# A nanobody interface with a Pseudomonas pyocin immunity protein

The starting design is a 125-residue nanobody that meets its target, a pyocin immunity protein from Pseudomonas, with all three CDR loops.

Target: MTVSIIDYINGLGKRWRVLAENGTLTNQRPVGLYAGAQVLCLFPVTGVALEFDLEDEILQRVHVITQASELRGPSYQGALPGDLDGVCNKAEVRAKLGKAVKEVGPVKLSEPVGMVGGWDGFHYAMKDGEVLFLMVRYTLSDSVESITFEKARALQH

Starting design: QVQLVESGGGSVQAGGSLRLSCVASGDTYYTYAIGWFRQAPGKEREGVAALYGDNGRTYYADSVKGRFTVSLDNAKNTVYLQMNSLKPEDTALYYCAARFDSFFPKNVFSYMEYWGQGTQVTVSA

Computed backbone of the complex, before any changes:
Amino acid sequence: MTVSIIDYINGLGKRWRVLAENGTLTNQRPVGLYAGAQVLCLFPVTGVALEFDLEDEILQRVHVITQASELRGPSYQGALPGDLDGVCNKAEVRAKLGKAVKEVGPVKLSEPVGMVGGWDGFHYAMKDGEVLFLMVRYTLSDSVESITFEKARALQH
Amino acid sequence: QVQLVESGGGSVQAGGSLRLSCVASGDTYYTYAIGWFRQAPGKEREGVAALYGDNGRTYYADSVKGRFTVSLDNAKNTVYLQMNSLKPEDTALYYCAARFDSFFPKNVFSYMEYWGQGTQVTVSA
């Protein structure tokens, strides 16, 4: 059985049980990572974290680590979807995805983490017309560290 | 860029109540979580209460559960912290903070990107 990152991304908006029944996931239930967690998580392969809503267990986010770091963990070694595969740095990301809808520069975090690179947010259209929001995180040297896939939020005004 | 401005701090006797406000301005789209932290003299800053931007769920430190309530007024882009049954140990500088990064290796209080300047709360015995 071979499950690709695209299969996890296509699972966005579906309940954990549906994904377990259709073979995308095993029957291992998602769990909270700390007391009082408001989300449930699964780690189906190295470098991929799946985030589920606590109450309805809908898959809300697919997190993919593309470069190992102390903050995010070990990297995913498989292919990324479409034009994202092989993209290594901020300039390449922006060339492929166009103008970010949100840009955040490097920031100093509290706790033991210290300085981290920034991130870009993009709206990304899937072939079926669904629009995702991608958060592409960078190292301090602007290499791609991780990517989060989620459904785009409705416009707020 | 996001700006967070706290208000509503002050002095109150034990058992009293205060309501803190945090007005968020700037590029607030896709906020993952916004919350309240506090720092008492000689102590490390600690998370108090948070609200998740996508589903409205709240999360509280054990020391304030049942006494503090975090809420959001979307129309005013303002997050509130209602503090009831205040105790002298609640005396601290209270900060509003926001996080857009949705990656979650630790609890919501472990990672915040933007901070307000703080508002002082003093609870006398």
């Amino acid at each position: 059985m071979t499950v690709s990152i695209i299969d996890y991304i296509n699972g966005l908006g579906k309940r954990w049980r549906v994904l377990a029944e259709n073979g995308t996931l095993t029957n291992q239930r998602p769990v909270g990572l700390y007391a009082g967690a408001q989300v449930l998580c699964l780690f189906p392969v190295t470098g991929v974290a799946l985030e589920f809503d606590l109450e309805d267990e809908i898959l809300q986010r697919v997190h993919v680590i593309t470069q190992a770091s102390e903050l995010r963990g070990p990297s995913y070694q498989g292919a990324l979807p479409g034009d994202l595969d092989g993209v290594c740095n901020k300039a390449e990301v922006r060339a492929k995805l166009g103008k970010a809808v949100k840009e955040v520069g490097p920031v100093k975090l509290s706790e033991p983490v210290g300085m981290v690179g920034g991130w870009d947010g993009f709206h990304y259209a899937m072939k079926d017309g669904e629009v995702l929001f991608l958060m592409v995180r960078y190292t301090l040297s602007d290499s791609v560290e991780s990517i989060t896939f989620e459904k785009a939020r409705a416009l707020q005004h | 860029q996001v700006q967070l401005v706290e208000s509503g701090g002050g002095s109150v006797q034990a058992g009293g109540s205060l309501r803190l406000s945090c007005v968020a301005s700037g590029d607030t789209y896709y906020t993952y979580a916004i919350g309240w932290f506090r720092q008492a003299p000689g102590k490390e800053r600690e998370g108090v209460a948070a609200l998740y931007g996508d589903n409205g769920r709240t999360y509280y430190a054990d020391s304030v559960k049942g006494r503090f309530t975090v809420s959001l007024d979307n129309a005013k882009n303002t997050v509130y912290l209602q503090m009831n049954s205040l105790k002298p140990e609640d005396t601290a500088l209270y900060y509003c903070a926001a996080r857009f990064d949705s990656f979650f290796p630790k609890n919501v209080f472990s990672y915040m990107e933007y901070w307000g300047q703080g508002t002082q709360v003093t609870v006398s015995a």

CDR1 lies against target K102, H123 and the segment from R153 to L155. CDR2 reaches target Q38, D53, E55 and R61, while CDR3 covers a strand surface bearing target H63, I65 and R137, beside R72 in a loop. Numbering runs sequentially along each chain, without an antibody scheme.

All structures and outcomes are computed, so every statement about binding is a prediction rather than a measurement. Each design is made from, and compared with, the best one so far, called the working design. Replacements are always in the binder.

## Contacts across the three loops

The first design carries D101S in CDR3, where the aspartate forms salt bridges with target R72 and R137. It ranks far worse, and no reliable binding pose emerges. A short, neutral serine probably cannot compensate the two positive charges.

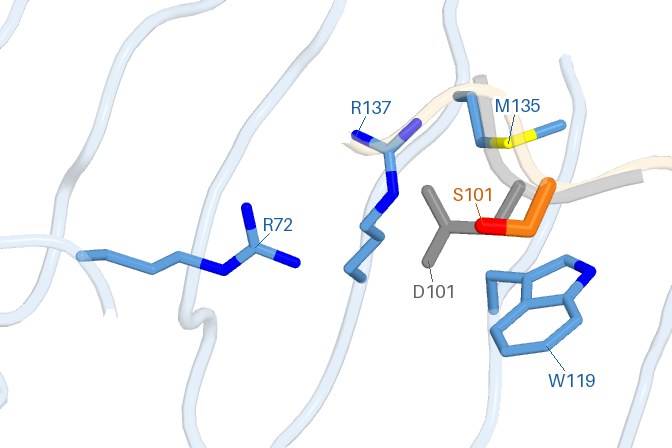
D101S near target R72 and R137, with the old side chain in gray, the new one in orange and target residues in blue. Dashes in these pictures mark polar contacts in a single prediction; only those that persist from model to model count as bonds in the text.

Y52Q+F104I changes a CDR2 tyrosine resting on target Q38 and a CDR3 phenylalanine with no consistent partner. The pair is predicted to destabilize the complex. I104 reaches target C41 and H63, but Q52 finds no lasting contact, and binder F103 loses target H63 and I65. These losses may outweigh the gains, though neither replacement can be blamed individually.

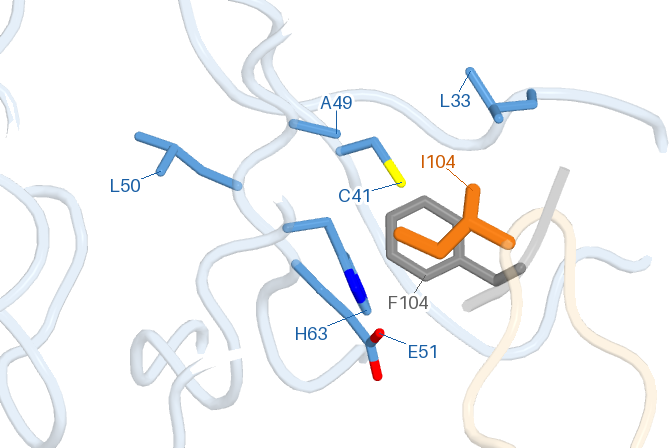
F104I with target L33, C41, A49 and H63.

Y30F removes the hydroxyl from a CDR1 tyrosine that hydrogen-bonds to target H123 and the R153 backbone while lying against F133 and R153. The design ranks much worse, with an uncertain pose. Since the ring remains, the hydroxyl's hydrogen bonds appear to be what holds this residue in place.

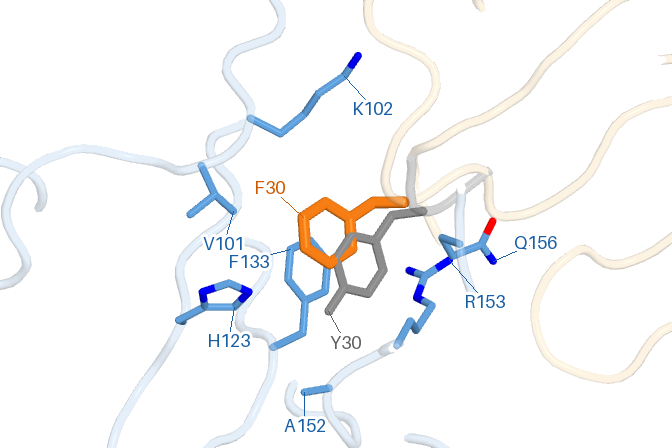
Y30F among target H123, F133 and R153.

In Y52W+Y59F, the original CDR2 tyrosines contact target Q38 and G36, respectively. This design ranks worse. Both new rings lie against target Q38, so the larger tryptophan adds no new partner. The contacts offer little further explanation.

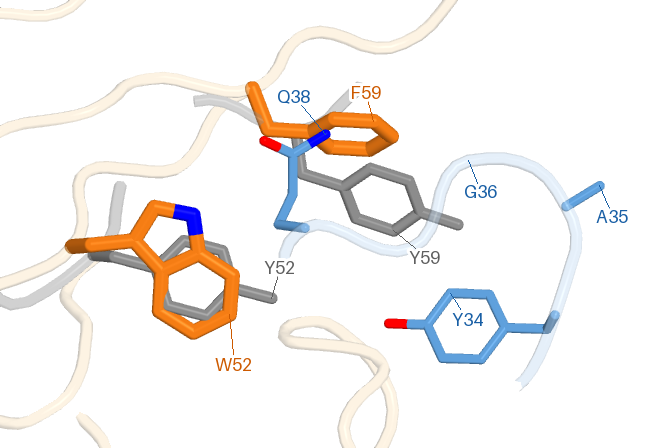
Y52W+Y59F beside target G36 and Q38.

D101Y puts an aromatic ring in place of the aspartate that bridges target R72 and R137. A large destabilization is predicted, and the binder has no dependable placement. With both a small and a large neutral residue faring badly, the negative charge is the likely requirement.

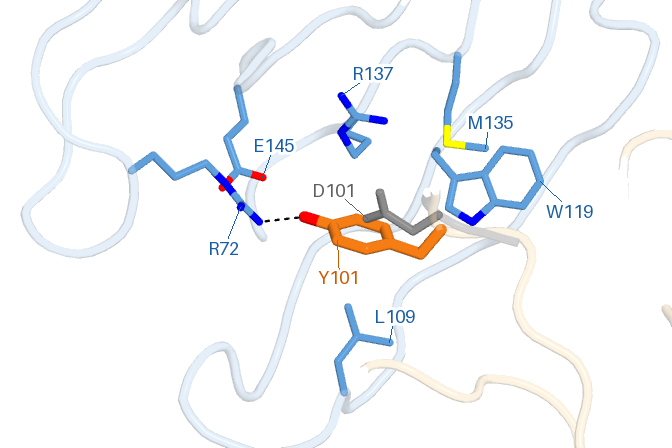
D101Y near target R72, M135 and R137.

## CDR1 and the flanks of CDR3

Y30E+V108R replaces the tyrosine bonded to target H123 and R153, along with a CDR3 valine that grazes target Y34. The result ranks far worse and yields no trustworthy pose. Glutamate can neither reproduce the ring's packing nor ordinarily donate a hydrogen bond, although the arginine may also contribute.

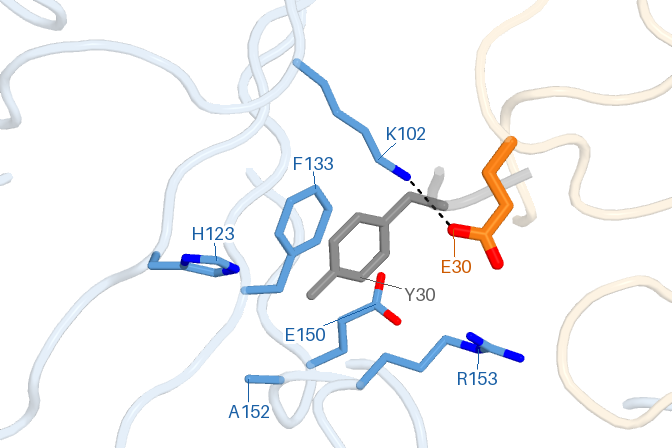
Y30E with target H123, F133 and R153.

E113D shortens a CDR3 glutamate in marginal contact with target V107, L109 and W119. It is predicted to destabilize the complex. The aspartate only brushes W119, and CDR1 gains contacts with target A152, L155 and Q156. Because the charge is unchanged, reach seems to matter here.

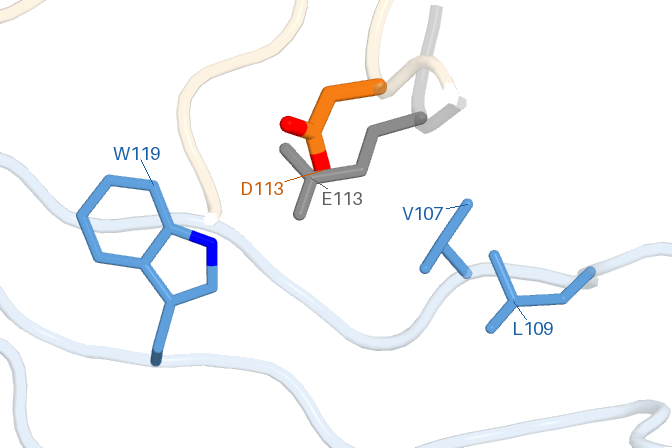
E113D beside target V107, L109 and W119.

Y30F+S102M+P105S alters the tyrosine at target H123, a serine that touches target R61 and hydrogen-bonds to R137, and a proline lightly contacting target L33 and L71. The design ranks much worse, and its pose is unresolved. Y30F alone had this effect, so little can be learned about the other two replacements.

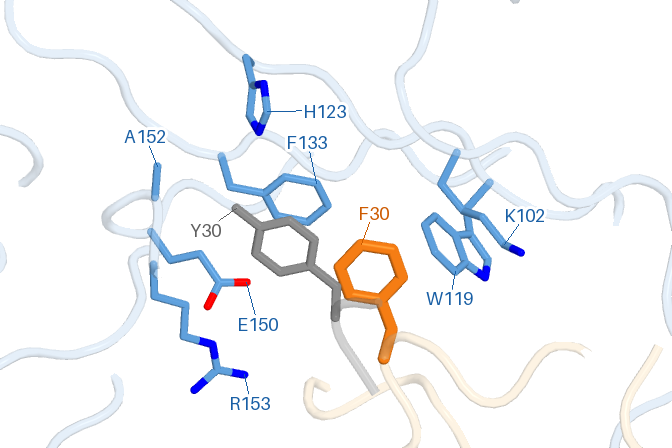
Y30F near target H123, F133, E150 and R153.

In Y29D+D54E, the old tyrosine hydrogen-bonds to the backbone of target R153 and A154 and rests on L155, while the old aspartate pairs with target R61. The combination is predicted to stabilize the complex and becomes the working design. D29 keeps the L155 contact, and its backbone bonds to target K102. E54 retains the R61 salt bridge despite approaching the like charge of target E150. Binder F104 also settles against target F43 and A49. Better seating of the loops may explain the gain, but the two replacements are not tested separately.

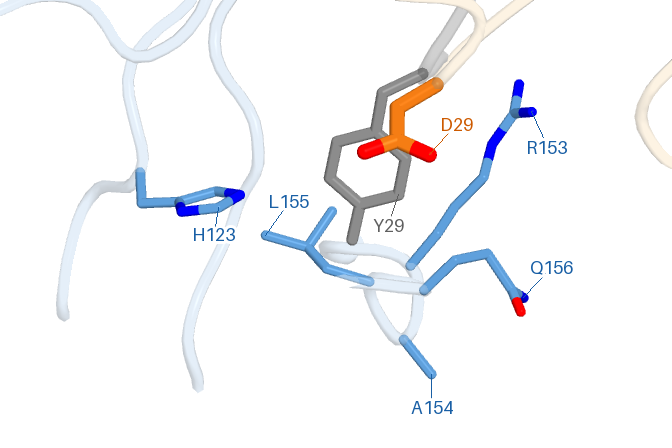
Y29D alongside target R153, A154 and L155.

## The middle of CDR3 and its supporting loops

D27S+F103P replaces a CDR1 aspartate that forms a salt bridge with target K102 and a phenylalanine packed against target H63, I65, R72 and R137. It ranks far worse, without a credible pose. Loss of the charge, loss of the ring or proline's backbone restriction could each be responsible.

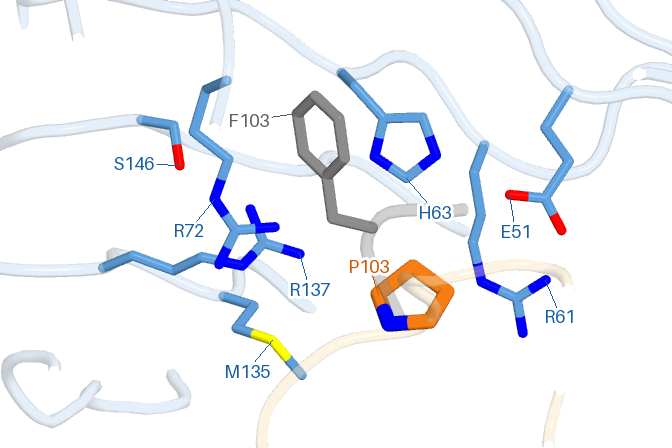
F103P near target H63, R72 and R137, with the variant laid onto the earlier design's pose.

Y30F+Y52R+F103I changes a residue in each loop. In the working design, Y30 still bonds to target H123 and R153, Y52 contacts target Y34 and Q38, and F103 covers target H63 and I65. Strong destabilization is predicted, and the placement is again unreliable. The missing Y30 hydroxyl could account for this by itself.

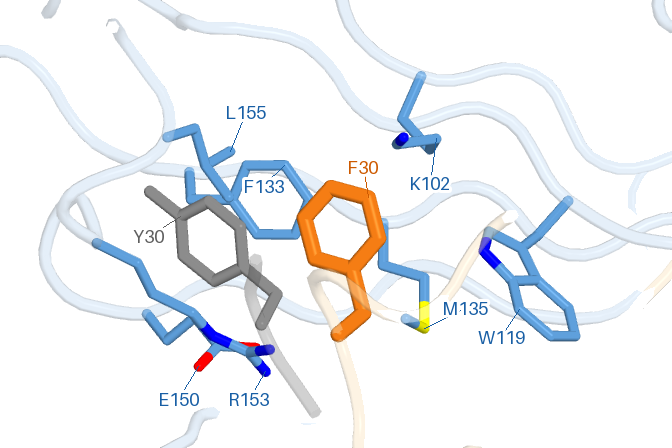
Y30F with target F133, R153 and L155.

F104K substitutes lysine for a ring that now sits among target L33, C41, F43, A49 and H63. This design ranks much worse. The lysine gives up that packing and merely skims target R72. A charged amine is probably a poor match for both the largely nonpolar pocket and the nearby arginine.

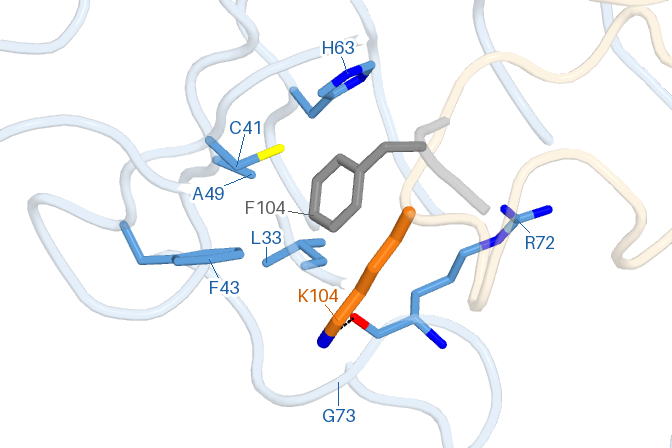
F104K with target L33, C41, F43, A49 and R72.

Y52I+F103Y+F104E alters the tyrosine at target Y34 and Q38, the ring over target I65 and the ring in the pocket. The predicted complex is greatly destabilized. I52 has no persistent partner, Y103 keeps target H63 and R72 but loses I65 and R137, and E104 only grazes target V39 and E51. Together with F104K, this suggests that the pocket disfavors either charge, although the other replacements may share the cost.

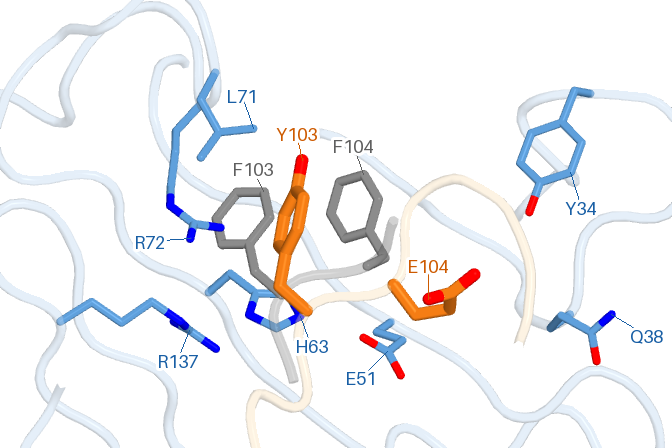
F103Y+F104E near target E51, H63, R72 and R137.

## The rim and the CDR3 core

M112Y replaces a CDR3 methionine that makes only faint contact with target K108 and L109. The design ranks better and is carried forward as the working design. Y112 hydrogen-bonds to target S110, including a backbone-to-backbone bond. Binder P105 and V108 now pack against target Y34, which binder N107 leaves, and V108 also reaches target G36. The tyrosine may help mainly by positioning the loop.

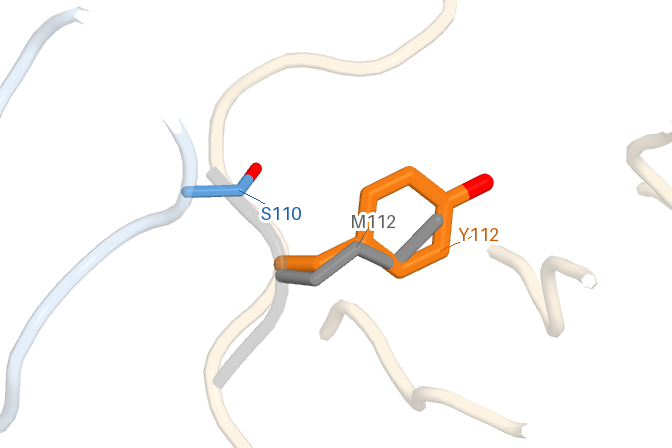
M112Y beside target S110.

In D29E+F103L+S110D, the original aspartate contacts target K102 and L155, the phenylalanine contacts target H63, I65, R72 and R137, and the serine bonds to the backbone of target E111. The design ranks worse. E29 retains only slight contact with its partners, L103 no longer reaches I65, and D110 loses the hydrogen bond. Binder Y111 also leaves target L71. The cost may be spread over these losses.

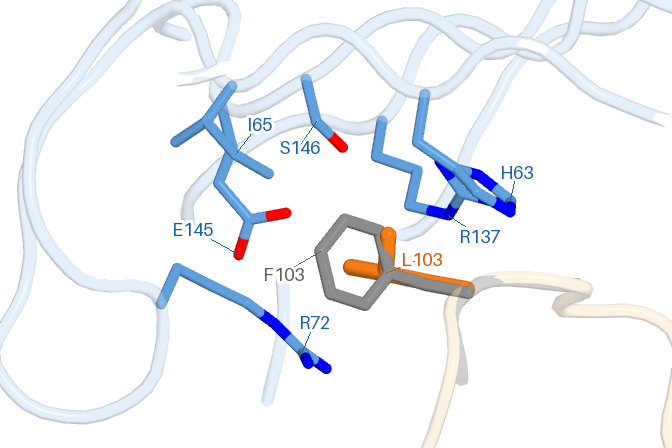
F103L with target H63, I65, R72 and R137.

F103A+K106F removes the ring over target H63 and I65 and introduces another at a lysine that scarcely meets target Y34. A large destabilization is predicted. The binder adopts a different pose, with F106 against target F43, I65 and R72 and the A103 backbone bonded to target R137. The new ring takes over part of the vacated surface, but apparently cannot substitute for the original arrangement.

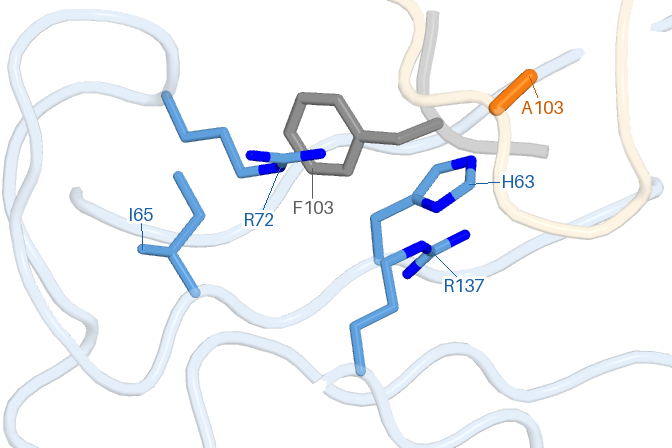
F103A with target H63, I65, R72 and R137.

D27P+D29Q+E54G removes three acids. D27 forms a salt bridge with target K102, D29 contacts target K102 and L155, and E54 now pairs with target R61 and R153. The design ranks far worse. P27 keeps a backbone bond to K102 and Q29 bonds to the R153 backbone, but G54 hardly reaches either arginine. The lost salt bridges are a plausible cause, though altered loop flexibility may also matter.

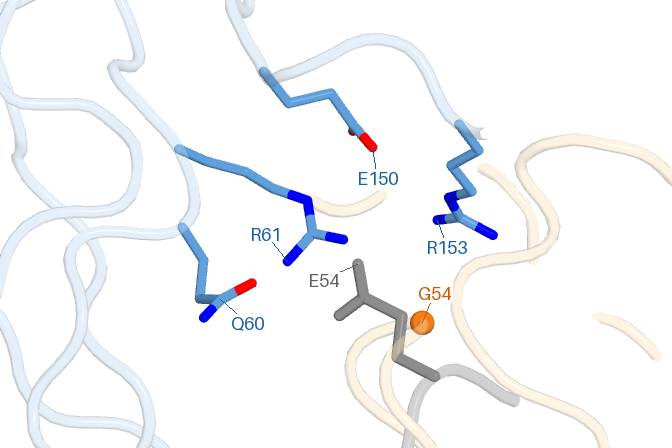
E54G near target R61, E150 and R153.

Y52F+S110D+Y114F changes the tyrosine on target Q38, the serine bonded to the target E111 backbone and a tyrosine just touching target V104. It is predicted to stabilize the complex and becomes the working design. F52 stays on Q38, F114 packs against V104, and D110 has no stable partner. Binder Y59 gains target A35 and binder F104 gains target E51, while binder Y32 loses target R61. Closer packing may be responsible, but no single replacement can be credited.

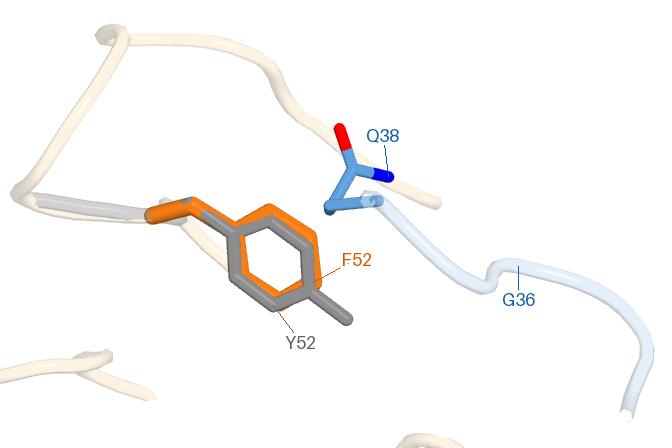
Y52F beside target G36 and Q38.

## The resulting complex

The best design overall carries Y29D+Y52F+D54E+S110D+M112Y+Y114F. It ranks far better than the starting design, and its interface is predicted with confidence.

Final design: QVQLVESGGGSVQAGGSLRLSCVASGDTDYTYAIGWFRQAPGKEREGVAALFGENGRTYYADSVKGRFTVSLDNAKNTVYLQMNSLKPEDTALYYCAARFDSFFPKNVFDYYEFWGQGTQVTVSA

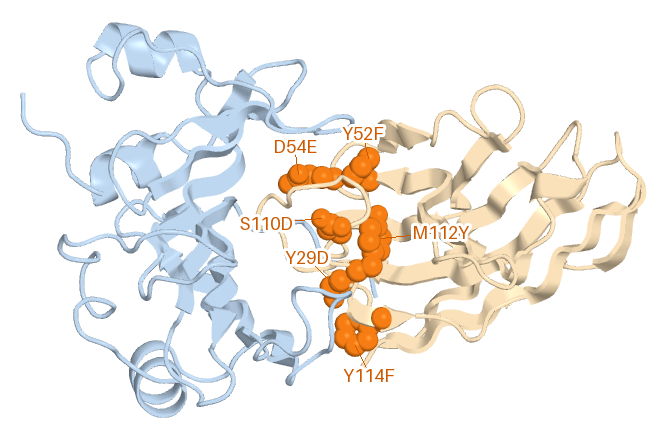
The whole final complex, with the target in pale blue, the binder in pale orange and side chains that differ from the start as orange spheres.

## What the target favors

The predictions most clearly favor three binder residues, each supported by single replacements. D101 supplies a negative charge to target R72 and R137. Y30 offers a ring to target F133 and a hydroxyl to H123 and the R153 backbone. F104 fills the nonpolar pocket around target L33, C41, F43 and A49.

Combined replacements give less direct support for phenylalanine at binder position 103, over target H63 and I65, and for acids at positions 27 and 54, facing target K102 and R61. Around the rim, the predictions prefer tyrosine to methionine at binder position 112 and glutamate to aspartate at 113. They also accommodate aspartate at 29 and phenylalanine at 52 and 114.

The changes they disfavor are neutralizing D101, removing the Y30 hydroxyl, placing a charge at 104 and, with less certainty, shrinking F103 or stripping the acids that face the target's basic residues.